# A minibinder against a Mycobacterium membrane protein from Gordonia crocea

Target sequence (possibly a single domain of the protein): MAVLGVAALSPSLLAVGPAHAFGETSVTYYAVSDMPHNGSWTWYDANSRPTTLKFATFFSQRADGKWFAQQTVLTRSTDPRIGMTFASRGQYAGCRVYLNGNRIRVNVARTKKKDATVTC

Starting minibinder, 89 residues: DDEFDLDDFDRRGYNPRRDDGFNLSTFLKGLRYAIRYYRNGPTEEAVSFLRSYILQMENFRPYMSEEEYRLLRRIYRRLMEFIRELRAA

Modelled complex:
């Protein structure tokens, strides 16, 4: 499932993405939290159905100390549903969506308490 | 205050190969923290933790050496056995 695409060309660095076959679209969902263990993370799969990790755990940490994870979906749909919702267990939730390596959505939610929730 | 992260994010876009890469040490740190958290937690959370592990391991597979991948896969298998045994007791 986690198949990396081969980008035919990029300006200076290969765009992040799984192997691209003709007719495939790559959608990458990126989630950020101030906590490594979190609540639900829902995104659309290759058949435009919602897929949920009910309690998402992140294993990658940025230099600024925040935790992140990503999910890449390859689809042959001509009109794929694109979207995600993510609930941090902390005060910070971020999301980004990349379409064929291009960032098309970015959002951040913060709360003074817990369970910041963001949608892209 | 909602402008956090928009201006801190690389305006050219996020690229895991360039910007963050895969770091085994950091991955294991997150794993150790998660195991401590889920040891005595509800079974549903432990199952989600295992699913999170496999998804991220496979998502970052192209950035791992063969040795790193084999190690994480072996750890995953042991974690499955451990959580199964813990929940059966």

## The site

The site consisted of several target strands and the loops between them. The binder's third helix ran along the target's Leu53 to Phe59 stretch and on to target Ala69 and Gln70. Its second helix lay against target His37, Phe59 and Gln61, while its first helix and the following loop reached target Tyr30, Phe68, Arg96 and Tyr98.

All structures and effects on binding described here were computed, and none was measured. Each mutant was made from, and compared with, the best design up to that point, called the reference. Residues belong to the binder unless marked as the target's.

## Helix 2 and the preceding loop

For the p.Tyr37Asn mutant, predicted binding to the target probably persisted unchanged. Tyr37, in helix 2, had rested against target His37 and hydrogen-bonded to target Arg89, whereas the shorter asparagine only grazed the histidine. The binder shifted, and Phe60 picked up target Phe68 as some other contacts lapsed. The tyrosine appeared dispensable here, but the starting design remained the reference.

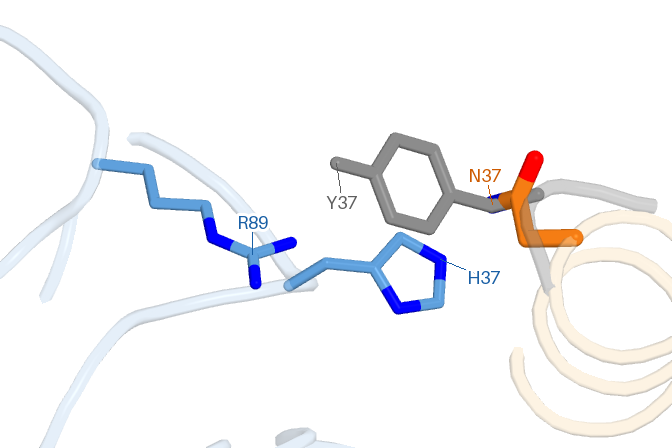
The p.Tyr37Asn substitution beside target His37 and Arg89, with the old side chain in gray, the new one in orange and target residues in blue. Throughout, dashed lines are the polar contacts of just the one model drawn; the text counts only contacts that most of the models share.

According to the prediction, the mutant combining p.Phe27Trp and p.Tyr37Asn bound far worse than the reference. Phe27, also in helix 2, had leaned on target Phe59. The mutant could not be placed reliably on the target, so there were no new contacts to interpret. Since p.Tyr37Asn had been tolerated alone, the trouble probably came from adding the tryptophan in this particular background.

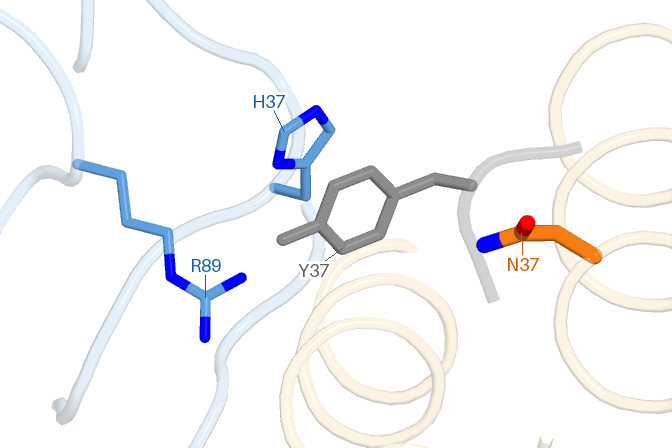
The p.Tyr37Asn substitution near target His37 and Arg89, with the mutant laid onto the earlier design's pose.

With p.Pro16Phe, p.Arg17Asn and p.Tyr53Asn, computed binding strength seemed far lower than for the reference. In the loop, Pro16 had only brushed target Gln70 and Arg17 had no lasting partner, while Tyr53 in helix 3 had lain against target Phe59. Again no dependable pose emerged. Trading an aromatic neighbour of target Phe59 for a small polar amide was a plausible cause, although the three substitutions were not separated.

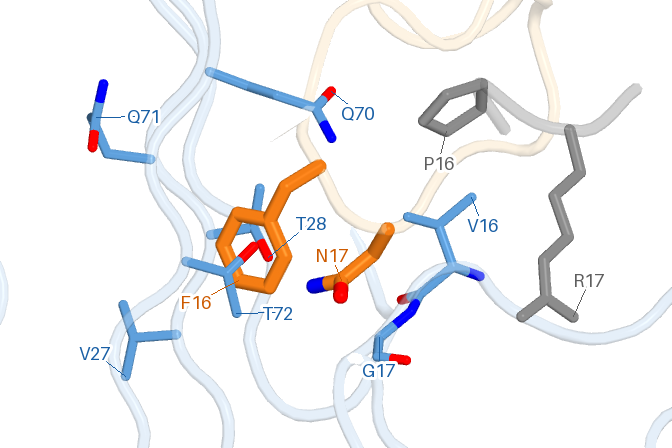
The p.Pro16Phe and p.Arg17Asn substitutions, laid onto the earlier design's pose, among target residues including Val27, Thr28, Gln70, Gln71 and Thr72.

## Helix 1 and the target's Gln61 edge

The p.Phe4Asp mutant brought no gain and no loss in predicted binding. Phe4, in helix 1, had rested on target Arg110. An aspartate might have paired with that arginine, but it hardly reached it. Elsewhere Asn59 gained a hydrogen bond to the backbone of target Thr72, and Lys29 lost its bond to target Gln61. The ring at position 4 seemed to contribute little, and the reference stood.

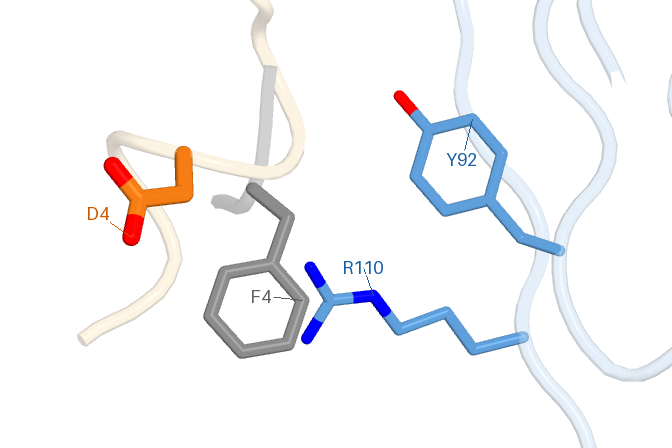
The p.Phe4Asp substitution with target Tyr92 and Arg110.

The binder with p.Thr26Ile and p.Lys29Arg was predicted to be a hit comparable to the reference. In helix 2, isoleucine kept the threonine's contact with target Gln61 and extended it to target Ser60. Arginine, a hydrogen-bond donor like lysine, bonded to the same glutamine. The new residues largely repeated the work of the old ones, and neither was retained.

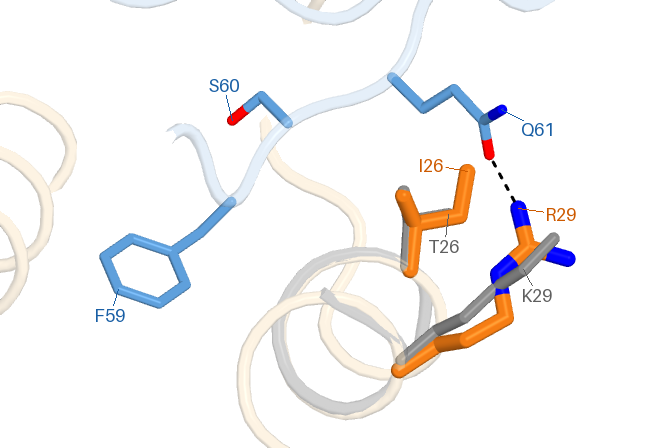
The p.Thr26Ile and p.Lys29Arg substitutions with target Phe59, Ser60 and Gln61.

## The loop and the surroundings of target Phe59

For the mutant carrying p.Arg12Gly, p.Asp19Glu and p.Gly30Leu, modelled binding probably improved. Loop positions 12 and 19 had no persistent target contact before or after. Gly30, in helix 2, had only skimmed target Phe59 and Trp67, and leucine supplied a hydrophobic side chain that settled against the phenylalanine. The pose moved: Thr26 met target Trp67 and the Gly21 backbone bonded to target Ser60, while Leu31 left target Phe59.

Leucine filling the space beside an aromatic ring was the most direct explanation, though the loop substitutions may also have mattered. All three were carried into the new reference.

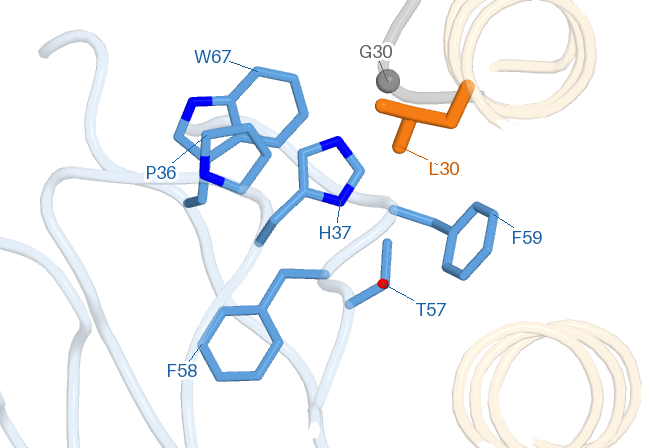
The p.Gly30Leu substitution with target Pro36, His37, Thr57, Phe58, Phe59 and Trp67.

According to the prediction, the p.Pro16Ile and p.Tyr53Trp mutant bound better than the reference. Where proline had scarcely met target Gln70, isoleucine lay against both that residue and target Phe68. Trp53 stayed on target Phe59, offering a broader ring than tyrosine. Ser48 gained a hydrogen bond to the backbone of target Phe55, although Phe9 lost target Tyr30 and Arg96. Added nonpolar surface against the target's phenylalanines probably helped, but neither substitution could be credited alone. This mutant became the reference.

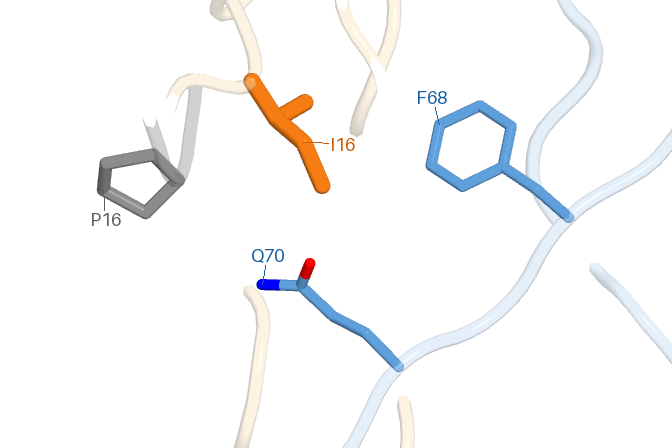
The p.Pro16Ile substitution with target Phe68 and Gln70, the old binder laid onto the new pose.

Predicted binding strength for the p.Arg11Tyr mutant seemed far lower than for the reference. Arg11, in the loop, had only fleetingly met target Ala63, and tyrosine found no regular partner. The binder moved on the target, but the contacts did not explain so large a loss. The arginine was kept.

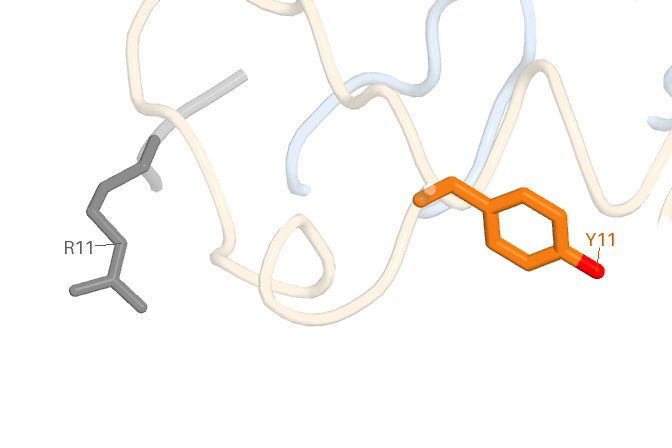
The p.Arg11Tyr substitution, with the old binder laid onto the new pose and no target residue near enough to draw.

The p.Phe27Trp mutant was a keeper, predicted to bind the target better. Tryptophan met target Phe59 as phenylalanine had, presumably covering it with more aromatic surface. Helix 1 also engaged further: Leu6 reached target Arg96, Phe9 regained target Tyr30, and Asp10 formed a salt bridge with target Arg103. Ile16 and Asn59 lost contacts with target Gln70.

This substitution had earlier fared very badly alongside p.Tyr37Asn, before Leu30 and Trp53 were present, so its value evidently depended on the surrounding sequence. It was now part of the reference.

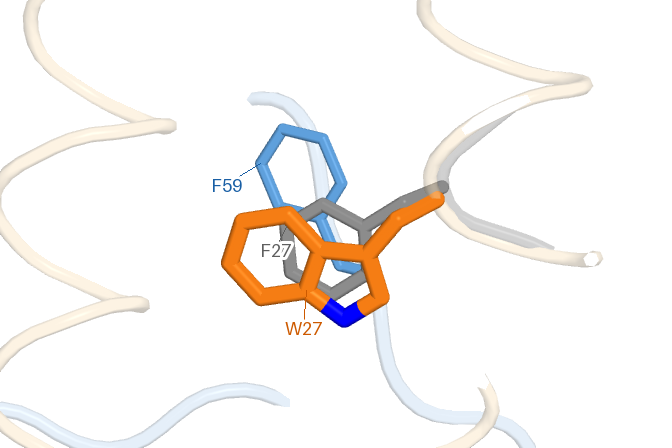
The p.Phe27Trp substitution beside target Phe59.

## Helix 1 and the middle of helix 3

The binder with p.Leu6Glu and p.Gly12Val was computed to be a hit on a par with the reference. Glutamate gave up the leucine's contact with target Arg96 and formed no salt bridge in its place, while Val12 just grazed target Gly101. The links from Phe9 to target Tyr30 and from Asp10 to target Arg103 disappeared, but so did an unfavourable approach between Asp5 and target Asp64. These effects may have offset one another, and the reference was unchanged.

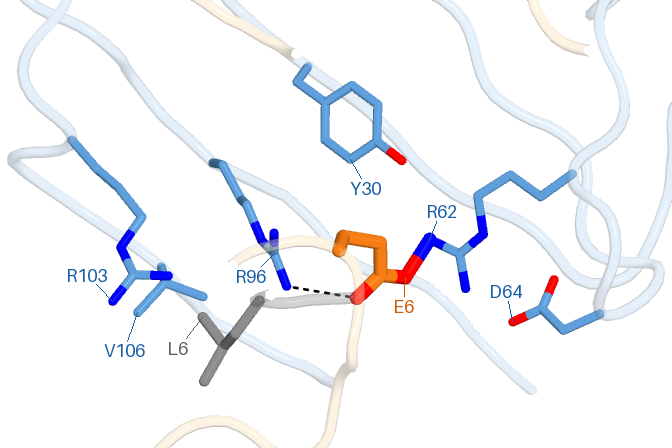
The p.Leu6Glu substitution with target Tyr30, Arg62, Asp64, Arg96, Arg103 and Val106.

For the p.Ser52Phe mutant, predicted binding probably deteriorated, and by a wide margin. Ser52, in helix 3, had nestled against target Thr57 and Phe59 and hydrogen-bonded to the threonine's backbone. Phenylalanine additionally reached target Trp41, Leu53 and Ala69 but could not keep that bond. Further along the helix, Leu55 lost target Leu53, and Phe60 lost target Ala69 and Gln70. The lost bond and the ring's bulk probably outweighed its extra contacts by disturbing how the helix sat. Serine stayed.

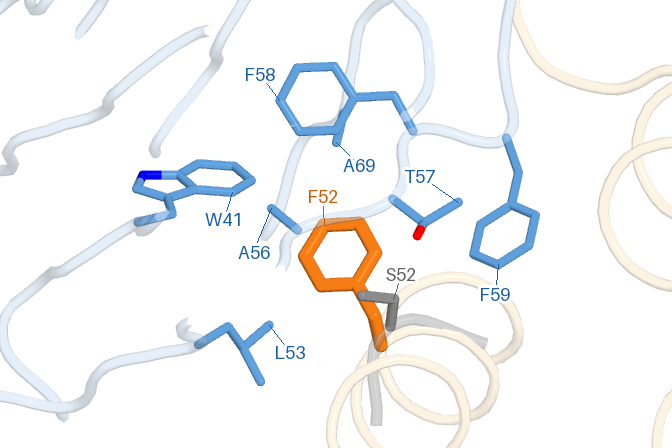
The p.Ser52Phe substitution among target Trp41, Leu53, Thr57, Phe59 and Ala69.

According to the prediction, the mutant with p.Phe9Met, p.Ser52Ala and p.Phe60Glu bound much worse than the reference. Met9 kept target Tyr30 but lost target Arg96 and the backbone bond to target Tyr98. Ala52 retained only target Phe59. At position 60 in helix 3, a ring that had covered target Phe68, Ala69 and Gln70 gave way to a charged side chain that barely engaged the target. The pose shifted and Ile16 left target Phe68.

Any of the three could have contributed, and all were discarded. Both replacements of Ser52, one large and one small, had removed its hydrogen bond, which suggested that the hydroxyl mattered.

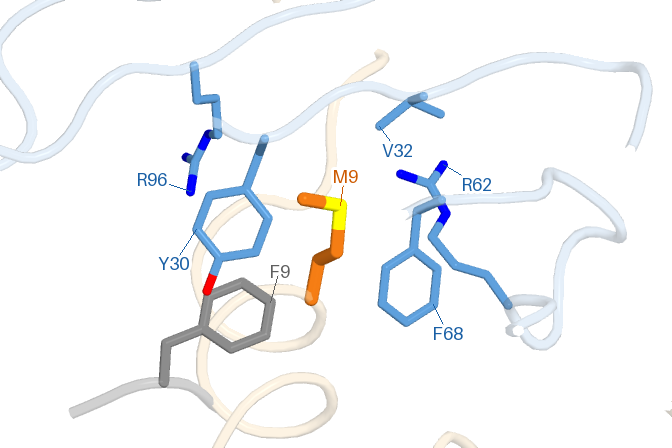
The p.Phe9Met substitution with target Tyr30, Val32, Arg62, Phe68 and Arg96, the old binder laid onto the new pose.

## The loop and the flanks of helix 3

With p.Asn15Thr and p.Asn59Gln, modelled binding strength seemed level with the reference. Loop position 15 stayed clear of the target. In helix 3, glutamine preserved the asparagine's contacts with target Gln70 and Gln71 and its bond to the backbone of target Thr72, and also leaned on that threonine. Either amide appeared to serve, so the reference was retained.

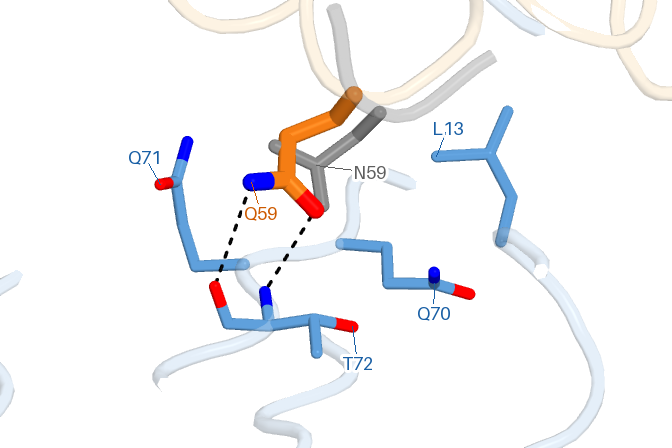
The p.Asn59Gln substitution with target Leu13, Gln70, Gln71 and Thr72.

The mutant combining p.Arg11Tyr, p.Gly13Ser and p.Ile83Val showed neither gain nor loss in the prediction and was not adopted. None of these positions, two in the loop and one in helix 4, held the target before or after. The pose shifted, with Glu45 gaining a salt bridge to target Arg89 as Leu6 and Phe9 lost contacts. The earlier large penalty for p.Arg11Tyr did not recur. The companion substitutions or the arrival of Trp27 might have accounted for that, but the contacts gave no clear answer.

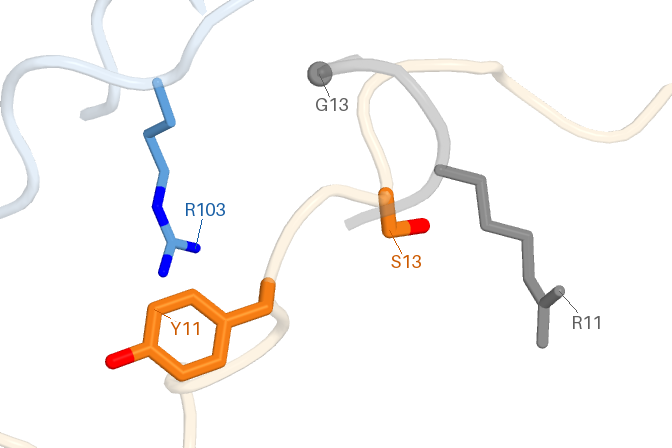
The p.Gly13Ser and p.Arg11Tyr substitutions near target Arg103, the old binder laid onto the new pose.

The binder with p.Tyr14Lys and p.Arg51Gln was expected to be a hit comparable to the reference. Lysine abandoned the loop tyrosine's contact with target Thr28. In helix 3, Gln51 lay against target Leu53 as arginine had, though Leu55 slipped off that residue. Neither the ring at position 14 nor the charge at position 51 looked essential, and the reference stood.

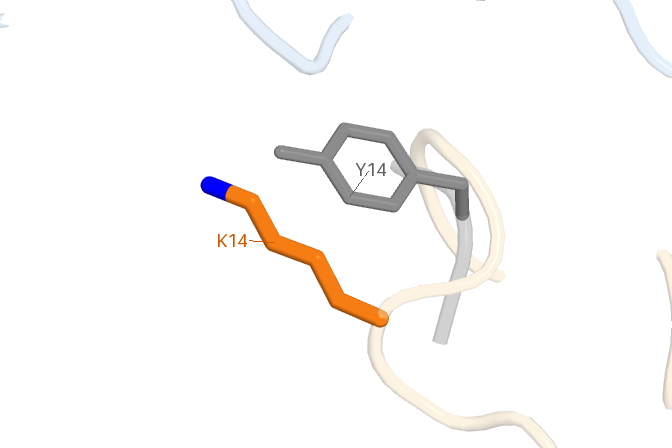
The p.Tyr14Lys substitution, with the old binder laid onto the new pose and no target residue within drawing range.

## Helix 3 along target Phe55 to Gln70

For the p.Phe49Leu mutant, computed binding probably deteriorated sharply. Leucine touched the same partners as phenylalanine, target Thr57 and Phe59, yet the pose changed. Leu6, Phe9 and Asp20 lost contacts, while Leu30, Glu45 and Ser52 found new ones. The flat aromatic ring may have seated helix 3 in a way the smaller, branched side chain could not. Phe49 was kept.

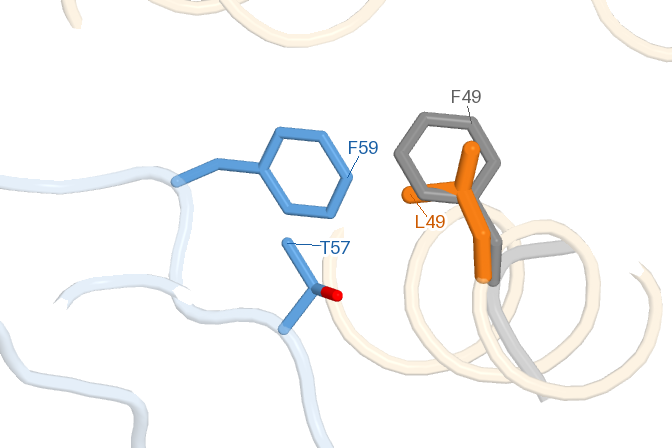
The p.Phe49Leu substitution with target Thr57 and Phe59.

According to the prediction, the p.Ser48Lys and p.Gln56His mutant bound far worse than the reference. Ser48 had sat against target Phe55, and Gln56 had touched target Phe59 and Ala69 while bonding to the backbone of target Gln70. The mutant yielded no trustworthy pose. A long, charged lysine may not have fitted the serine's place, or histidine may have missed the glutamine's bond. The two effects could not be told apart, and neither substitution was kept.

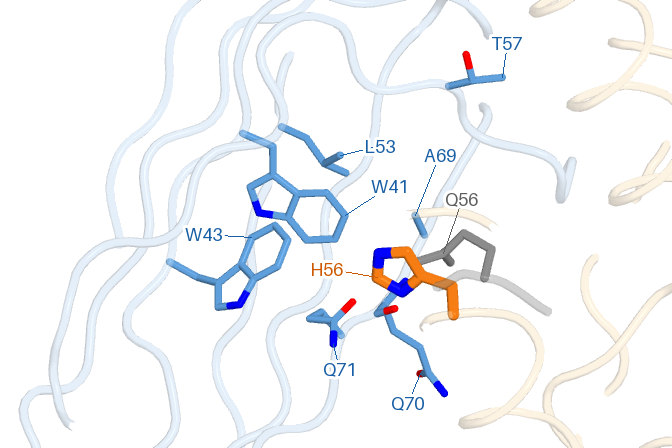
The p.Gln56His substitution, laid onto the earlier design's pose, among target residues including Trp41, Trp43, Thr57, Ala69 and Gln70.

## The interface as a whole

The best design overall carried p.Arg12Gly, p.Pro16Ile, p.Asp19Glu, p.Phe27Trp, p.Gly30Leu and p.Tyr53Trp. It was predicted to bind far better than the starting design, with a confidently modelled interface.

Final sequence: DDEFDLDDFDRGGYNIRREDGFNLSTWLKLLRYAIRYYRNGPTEEAVSFLRSWILQMENFRPYMSEEEYRLLRRIYRRLMEFIRELRAA

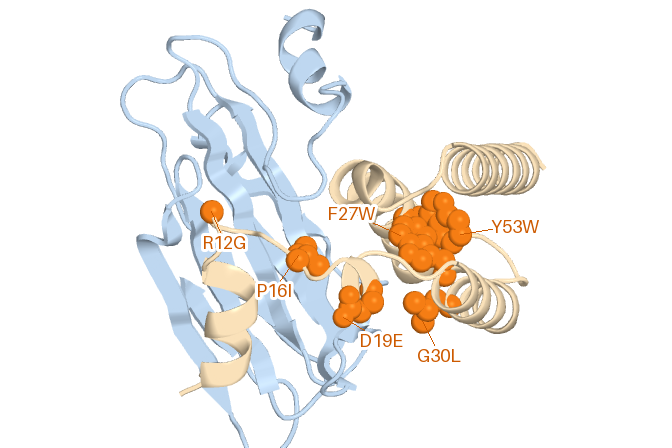
The whole final complex, with the target in pale blue, the binder in pale orange and side chains that differ from the start as orange spheres.

Above all, the predictions favoured surrounding target Phe59 with aromatic and hydrophobic side chains: Trp27, Leu30, Phe49 and Trp53. Of these, only positions 27 and 49 were tested singly, and each preferred the larger side chain in that setting. Nonpolar Ile16 and Phe60 covered target Phe68. Between these contacts, helix 3 appeared to need a small Ser48 against target Phe55, and Ser52 and Gln56 to bond to the target backbone at Thr57 and Gln70. Either amide suited position 59, while positions 4, 6, 14, 26, 29, 37 and 51 tolerated the changes tried.

The predictions argued against bulk at position 52 and against replacing the ring at position 49 with leucine. Less certainly, since these came in combinations, they disfavoured polar or charged replacements at positions 53 and 60 and changes to Ser48 and Gln56. Extra contacts alone did not ensure better predicted binding, and substitutions at positions 11 and 27 had to be judged in the sequence that carried them.